Interviewer: The target is a MarR family transcriptional regulator from Cutibacterium, with this sequence: MQMSQGATKSEGLNPNHADVEKALQASWALVDVAARSLAELAEDVSAPQYRLLVLIDAGVTRGVDLARDLEVHSSTIARMVERLVAKNLIDRSPDPDDRRANVLSLTPRGSKLVQDVNEHRRRQLIDLLSQLEPGEIETVVTGFTLFTRAAEASGHGTPTSNRSCAEDSSQQ

The starting design is a 65-residue minibinder: MTMAEVLRKLNLGLLPGEEDAPGVITPKEFLEYIRELHRMAEATTDPEEIKQAAEFLIKYHRLLF

Predicted starting complex, target first:
């Protein structure tokens, strides 16, 4: 029986266990890069708190939208925001259209933290890729491009407002 | 420590809005527990443990990327 394998030649070749194992090993390396950056640069910020900062930096500035993107209740967002305001990483201001709601933005310290983590991760990835020959780098980059495309098609990509439009009702 | 105990500590660190709860570990400790989970996942032959480690990887990756 053909499960949703996605390939036009679904009867030909499926990914085998060795292929999946290689992808898992690469995932451990990527997770180590990201966790190291937080451990070195963001001692008092958890991964969910960091994700909240990233979403706000990307323009998701309202509690209801953040709750949707993190898949949590609005009360959870309110608690996280309160803590991050107390750490001087987020600012609140009244929504001009609804004085009982807030628009969220990063403080200069919060913006710098996101920028510094991004730069640290980029540097680590450069160091990793520098262990490869130029032809191998090109191969790996092509592989990442294909993997990212597959992830977006299956709903595993990084959420942004640009990426999430019209995905569930009509493909294109 | 067992994989279940490592995963419990890691999962506490991933709970949104519970960052001040008792038992939540620091980012440096979190990194060390991730590396311990990786070592355990490579050593285990238990399919359930392999699955649990992979599920944590996917969950954590979604928060970081």
């Amino acid at each position: 029986m053909q499960m949703s394998q996605g390939a036009t030649k679904s009867e030909g070749l499926n990914p085998n266990h060795a292929d999946v194992e290689k992808a898992l090993q690469a995932s451990w390396a990527l997770v180590d890069v990201a966790a190291r950056s937080l451990a070195e640069l963001a001692e008092d910020v958890s991964a969910p708190q960091y994700r909240l900062l990233v979403l706000i930096d990307a323009g998701v500035t309202r509690g209801v939208d953040l709750a949707r993107d993190l898949e949590v209740h609005s009360s959870t967002i309110a608690r996280m925001v309160e803590r991050l305001v107390a750490k001087n990483l987020i600012d609140r201001s009244p929504d001009p259209d609804d004085r009982r709601a807030n628009v969220l933005s990063l403080t200069p310290r919060g913006s710098k933290l996101v920028q510094d983590v991004n730069e640290h991760r980029r540097r680590q990835l450069i160091d990793l890729l520098s262990q490869l020959e130029p032809g191998e780098i090109e191969t790996v980059v092509t592989g990442f491009t294909l993997f990212t495309r597959a992830a977006e098609a299956s709903g595993h990509g990084t959420p942004t407002s640009n990426r999430s439009c019209a995905e569930d009702s009509s493909q294109q | 420590m067992t994989m279940a105990e490592v995963l419990r500590k890691l999962n506490l660190g991933l709970l949104p809005g519970e960052e001040d709860a008792p038992g939540v570990i620091t980012p440096k400790e979190f990194l060390e527990y991730i590396r311990e989970l990786h070592r355990m996942a490579e050593a285990t032959t238990d399919p359930e443990e392999i699955k649990q480690a992979a599920e944590f990887l996917i969950k954590y990756h979604r928060l970081l990327f």

Where does it sit?

Designer: Along a target helix that offers nonpolar surface at Trp28, Val31, Ala35 and Ala39, over the loop around Glu43, and out to a basic patch at Arg79 and Arg83. The structures, and every verdict on whether binding rises, falls or holds, are computed rather than measured. Each mutant is compared with the template, the best design so far.

Interviewer: What does P27N do?

Designer: Computed binding goes up, and this mutant becomes the template. Pro27, in the binder's second helix, simply rests against target Glu43. Asparagine lies against target Leu38 and Ala39 and hydrogen-bonds to the backbone of Ala42 and Val45, while its own backbone bonds to Glu43. Its small amide seems suited to the loop's exposed backbone.

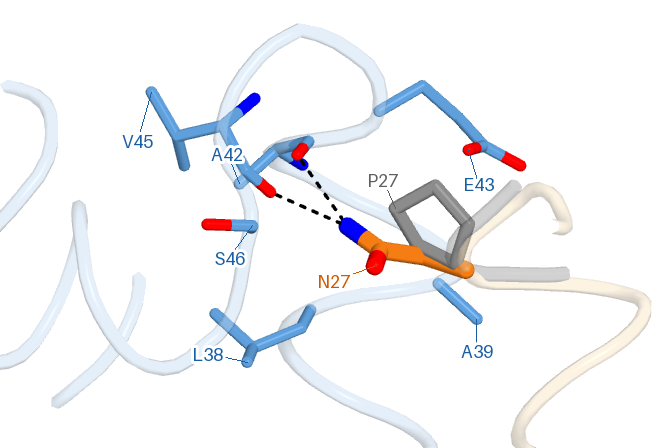
P27N beside target Leu38, Ala39, Ala42, Glu43 and Val45, with the old side chain gray, the new one orange and target residues blue. Each close-up shows one of several predicted models, with close polar atoms joined by dashes; only those that persist from model to model count as bonds in the text.

Interviewer: And T26Y+K28M+H38Y?

Designer: Predicted affinity is lower. Binder Tyr26 reaches target Asp44, and Tyr38 still meets target Trp28, but Met28 gives up lysine's salt bridge to target Glu43. Binder Asn27 also loses part of its hold. No single mutation can be blamed.

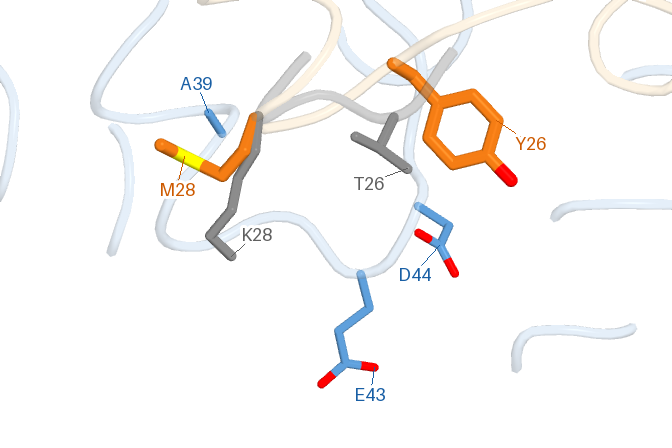
K28M and T26Y near target Ala39, Glu43 and Asp44.

Interviewer: What about reversing a charge with R62E?

Designer: Computed binding is about the same, so the template stays. Either side chain at this third-helix position only grazes target Arg51, which may be why the charge matters little.

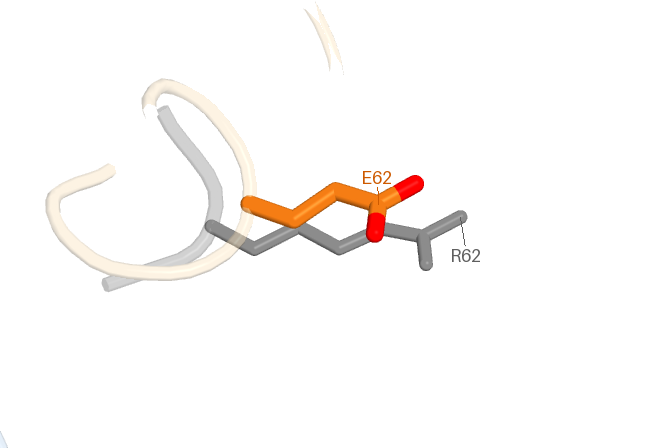
R62E, with no target residue near enough to be drawn.

Interviewer: How does E19Y fare?

Designer: It is a poorer predicted binder. Glu19, in the binder's loop, forms a salt bridge with target Arg83, hydrogen-bonds to Ser46 and touches Gln49. Tyrosine merely brushes Arg83. Small packing gains elsewhere apparently cannot replace a carboxylate on this polar patch.

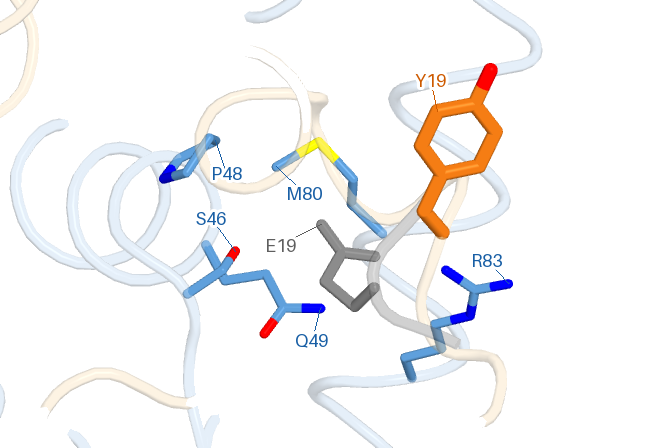
E19Y among target Ser46, Gln49 and Arg83.

Interviewer: And F65V, at the binder's end?

Designer: Predicted affinity hardly moves, and the mutation is not kept. Phenylalanine's contact with target Ala34 gives way to a hydrogen bond from valine's backbone to target Arg51. The ring appears dispensable.

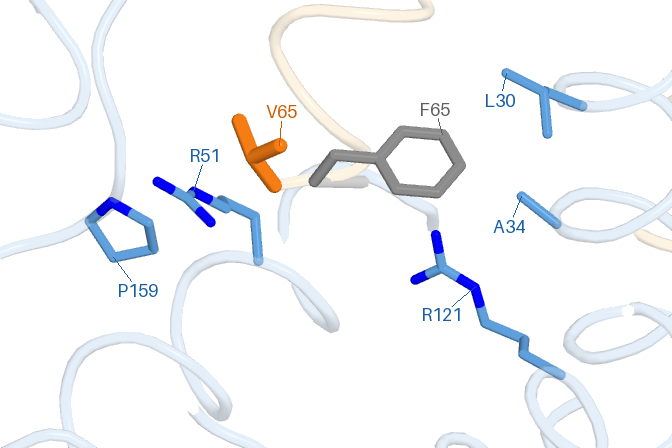
F65V near target Leu30, Ala34, Arg51 and Arg121.

Interviewer: What happens with P16F?

Designer: The calculation has no real preference, so proline stays. In the binder's loop it nestles against target Pro48, Val72 and Met80. Phenylalanine keeps those and adds Leu70, but binder Glu19 loses its hydrogen bond to target Ser46. The two effects may cancel.

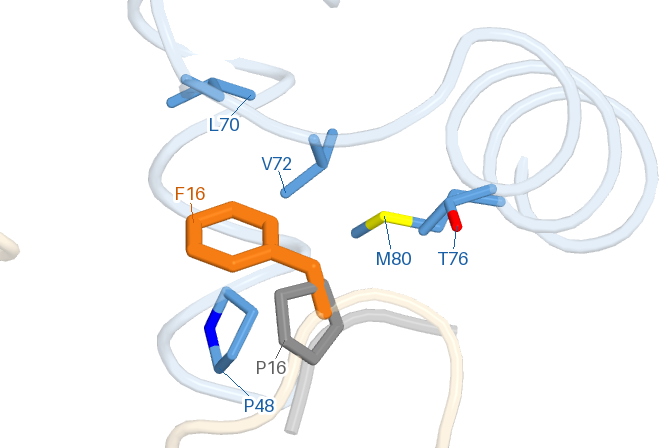
P16F with target Pro48, Leu70, Val72 and Met80.

Interviewer: What does N27M do?

Designer: Computed binding goes down sharply. Methionine touches target Leu38, Ala39, Glu43, Ser46 and Ala47, but cannot reproduce the amide's hydrogen bonds to the target backbone. Neighboring binder Lys28 loses hydrogen bonds too. This suggests that the loop rewards polar pairing over broad contact.

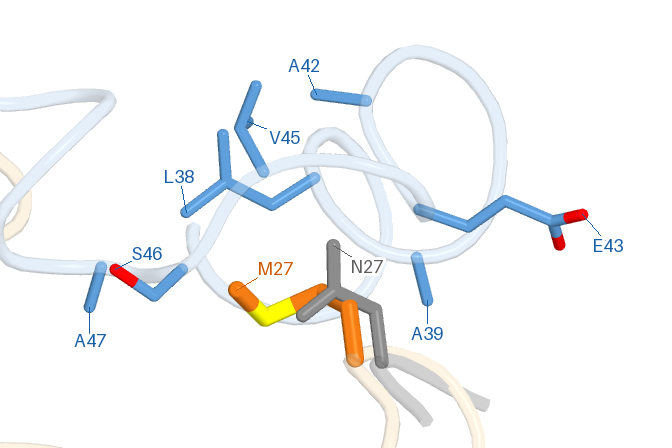
N27M beside target Leu38, Ala39, Ala42, Glu43 and Val45.

Interviewer: And H38L?

Designer: It is strongly disfavored by the calculation. Both side chains, on the binder's second helix, lie against target Trp28, while farther off binder Lys28 loses bonds to target Ala39 and Glu43. A flat ring may suit the tryptophan better, but the contacts don't readily explain so large a drop.

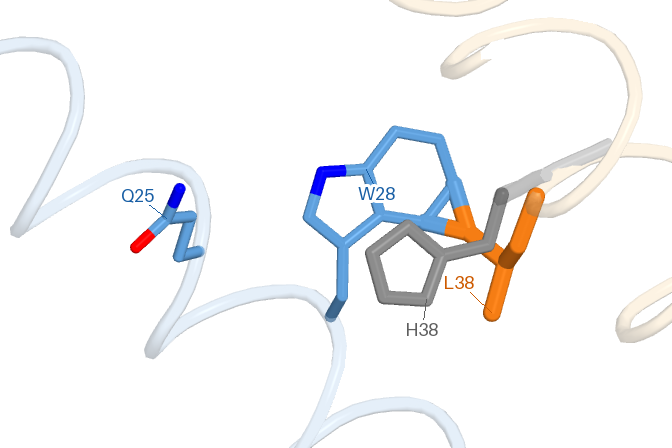
H38L with target Gln25 and Trp28.

Interviewer: How about K28R+L37I+L64W?

Designer: Predicted affinity is essentially unchanged, and none is adopted. Binder Trp64 spreads beyond target Ala34 onto Leu38, Tyr50, Val117 and Arg121, but loses the backbone hydrogen bond to Arg121. Binder Arg28 lacks the salt bridge to target Glu43, and Ile37 still meets target Trp28. Gains and losses may balance.

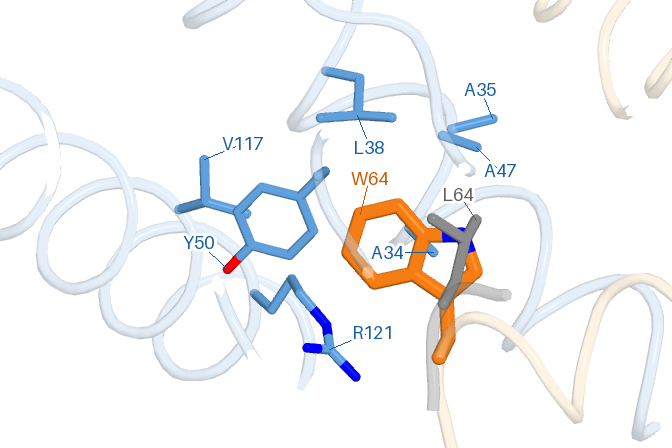
L64W among target Ala34, Leu38, Tyr50, Val117 and Arg121.

Interviewer: What comes of K28E+R35M+E42R?

Designer: This mutant is expected to be a weaker binder. Along the second helix, binder positions 28 and 35 lose their salt bridges to target Glu43 and Asp32, and position 42 trades a hydrogen bond to target Gln25 for simple contact. Those polar losses plausibly matter, though this mutant cannot separate them.

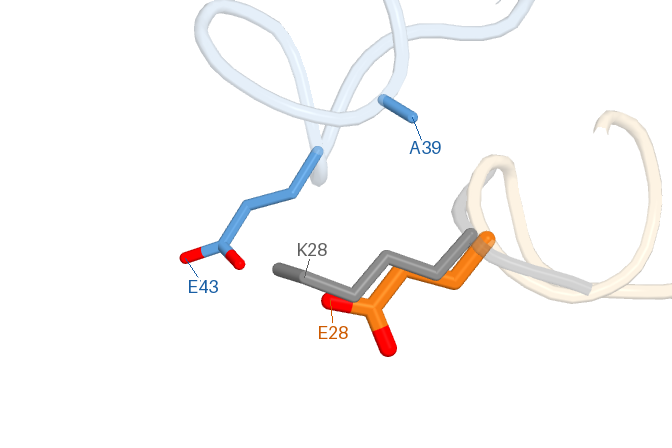
K28E, from the triple mutant, near target Ala39 and Glu43.

Interviewer: And K28E alone?

Designer: Computed binding holds about level, and the template keeps lysine. Glutamate gives up the bonds to target Ala39 and Glu43 and sits near Glu43's like charge. So lysine's contacts seem to count for little, and the previous decline probably involves R35M, E42R or the combination.

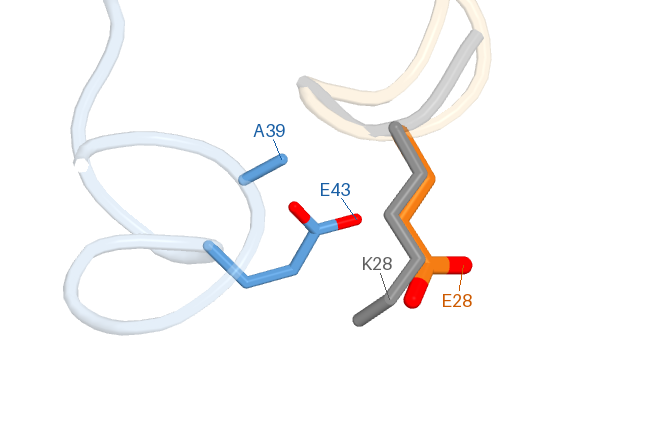
K28E near target Ala39 and Glu43.

Interviewer: What about E18D+L31H?

Designer: The pair is disfavored by the calculation. The shorter Asp18 in the binder's loop no longer forms a salt bridge with target Arg79. Binder Leu31 covers target Ala35, Arg36 and Ala39, whereas histidine leaves Ala39 and hydrogen-bonds to Asp32. Lost reach, lost nonpolar cover or both could be responsible.

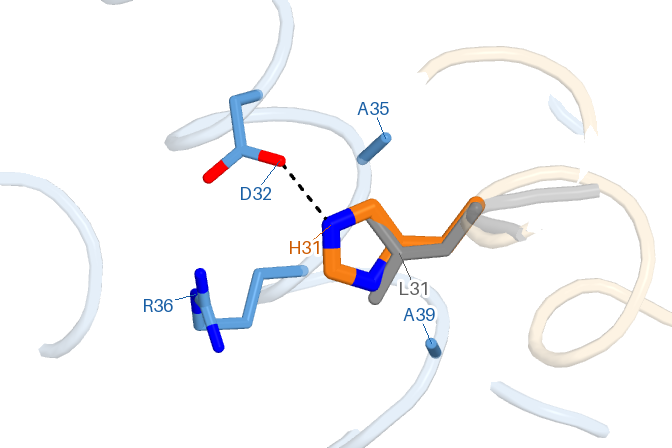
L31H with target Asp32, Ala35, Arg36 and Ala39.

Interviewer: And P16V+N27K+L31R?

Designer: Predicted affinity is far lower. The binder cannot be placed reliably, so there are no new contacts to read. Removing the Asn27 amide and putting arginine where binder Leu31 meets target Arg36 are possible causes, but that is conjecture.

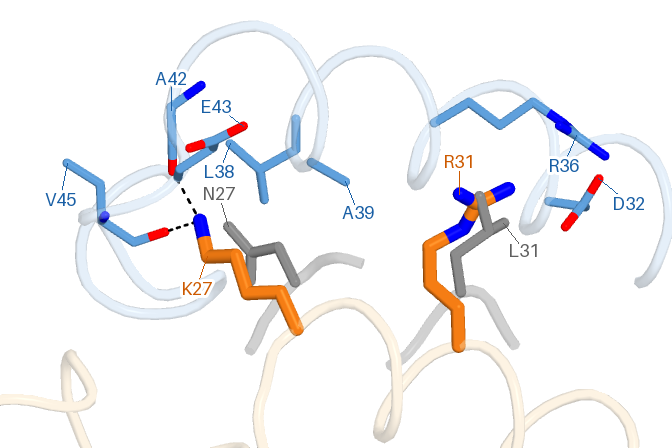
N27K and L31R with target Asp32, Arg36, Ala39, Ala42 and Val45.

Interviewer: How does H38V fare?

Designer: Computed binding goes down. Valine still touches target Trp28, and binder Lys28 loses a hydrogen bond to target Ala39, which explains little. With leucine also disfavored, I infer that histidine's ring or polarity offers something these aliphatic side chains lack.

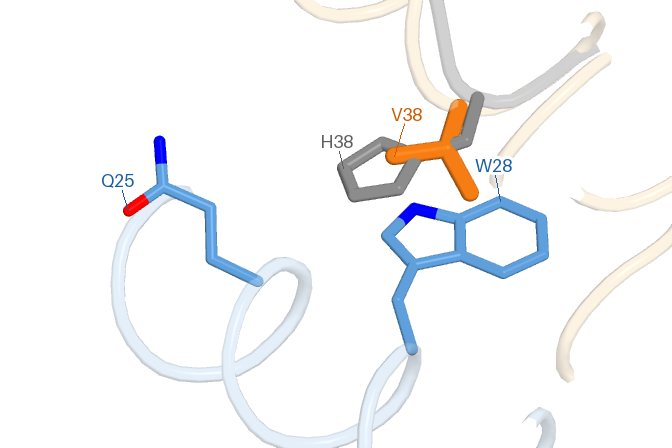
H38V with target Gln25 and Trp28.

Interviewer: What happens with G13Y+H61N?

Designer: It is a better predicted binder and becomes the template. Gly13, in the binder's first helix, scarcely reaches target Pro48. Tyrosine lies against target Ser46 and Ala47 and hydrogen-bonds to Ala47's backbone. Binder Asn61 only skims target Ser27 and Val31, where histidine has no stable contact. Binder Asn27 gains a bond to target Leu38's backbone, though some nearby hydrogen bonds disappear. The contacts point toward tyrosine, but neither mutation is tested alone.

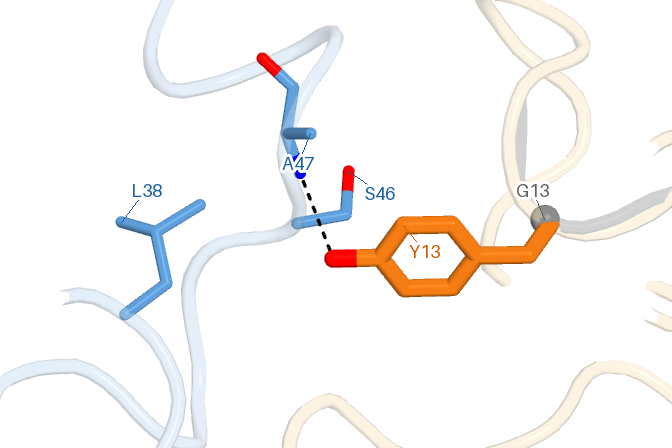
G13Y beside target Leu38, Ser46 and Ala47.

Interviewer: And L14M+L15K+Y60L?

Designer: Predicted affinity is higher, and all three are carried forward. Binder positions 14 and 15 remain at the fringe of target Pro48, and Leu60, in the third helix, meets target Val31 as tyrosine does. Binder Asn61 now hydrogen-bonds to target Ser27, while binder Arg62 and Leu63 lose contacts with target Glu71 and Arg51. A smaller residue might let that helix settle, but the contacts give no clear explanation.

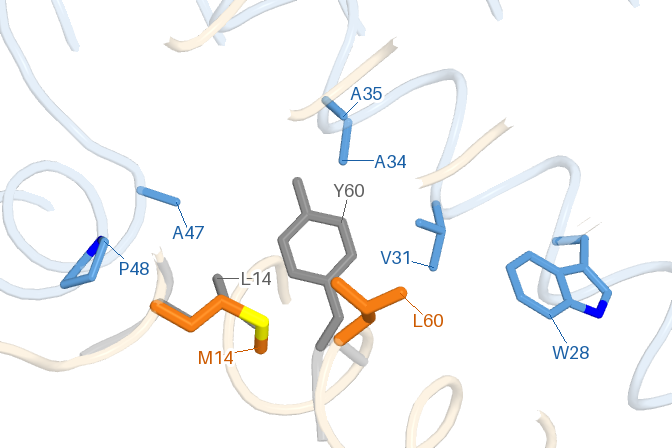
Y60L and L14M with target Trp28, Val31, Ala47 and Pro48.

Interviewer: Which design comes out best overall?

Designer: The one carrying G13Y+L14M+L15K+P27N+Y60L+H61N. It is expected to be a much stronger binder than the start, and its interface is confidently predicted. Its sequence is: MTMAEVLRKLNLYMKPGEEDAPGVITNKEFLEYIRELHRMAEATTDPEEIKQAAEFLIKLNRLLF

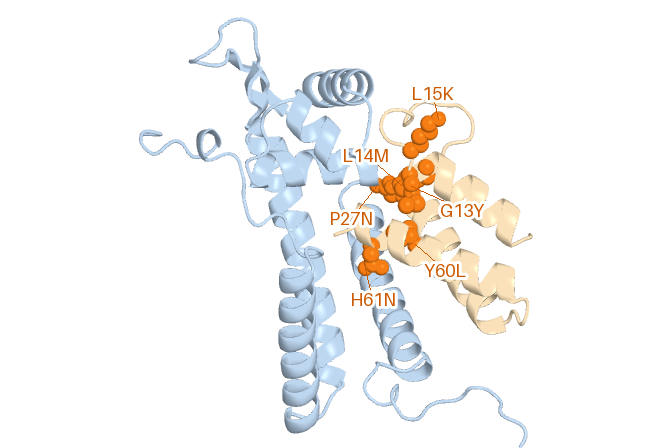
The whole final complex, with the target pale blue, the binder pale orange and side chains that differ from the start as orange spheres.

Interviewer: So what does this target want from a binder?

Designer: The predictions favor a nonpolar face with well-placed polar groups around it. Binder Leu31, Ile34, Leu37, Leu57, Leu60 and Leu64 cover the target helix from Trp28 to Ala39. The clearest single-mutation evidence supports a small amide at binder position 27 for the target's loop backbone, histidine at 38 against target Trp28, and an acid at 19 for target Arg83.

Combined mutations give more tentative support to the binder's Tyr13, Asn61 and Leu60, and to keeping Leu31 and the salt bridges from Glu18 and Arg35 to target Arg79 and Asp32. Binder positions 16, 28, 62 and 65 tolerate the single mutations tried. The calculations argue against methionine at 27, aliphatic replacements at 38 and tyrosine at 19, and extra contact from a bulkier side chain does not by itself ensure higher predicted affinity.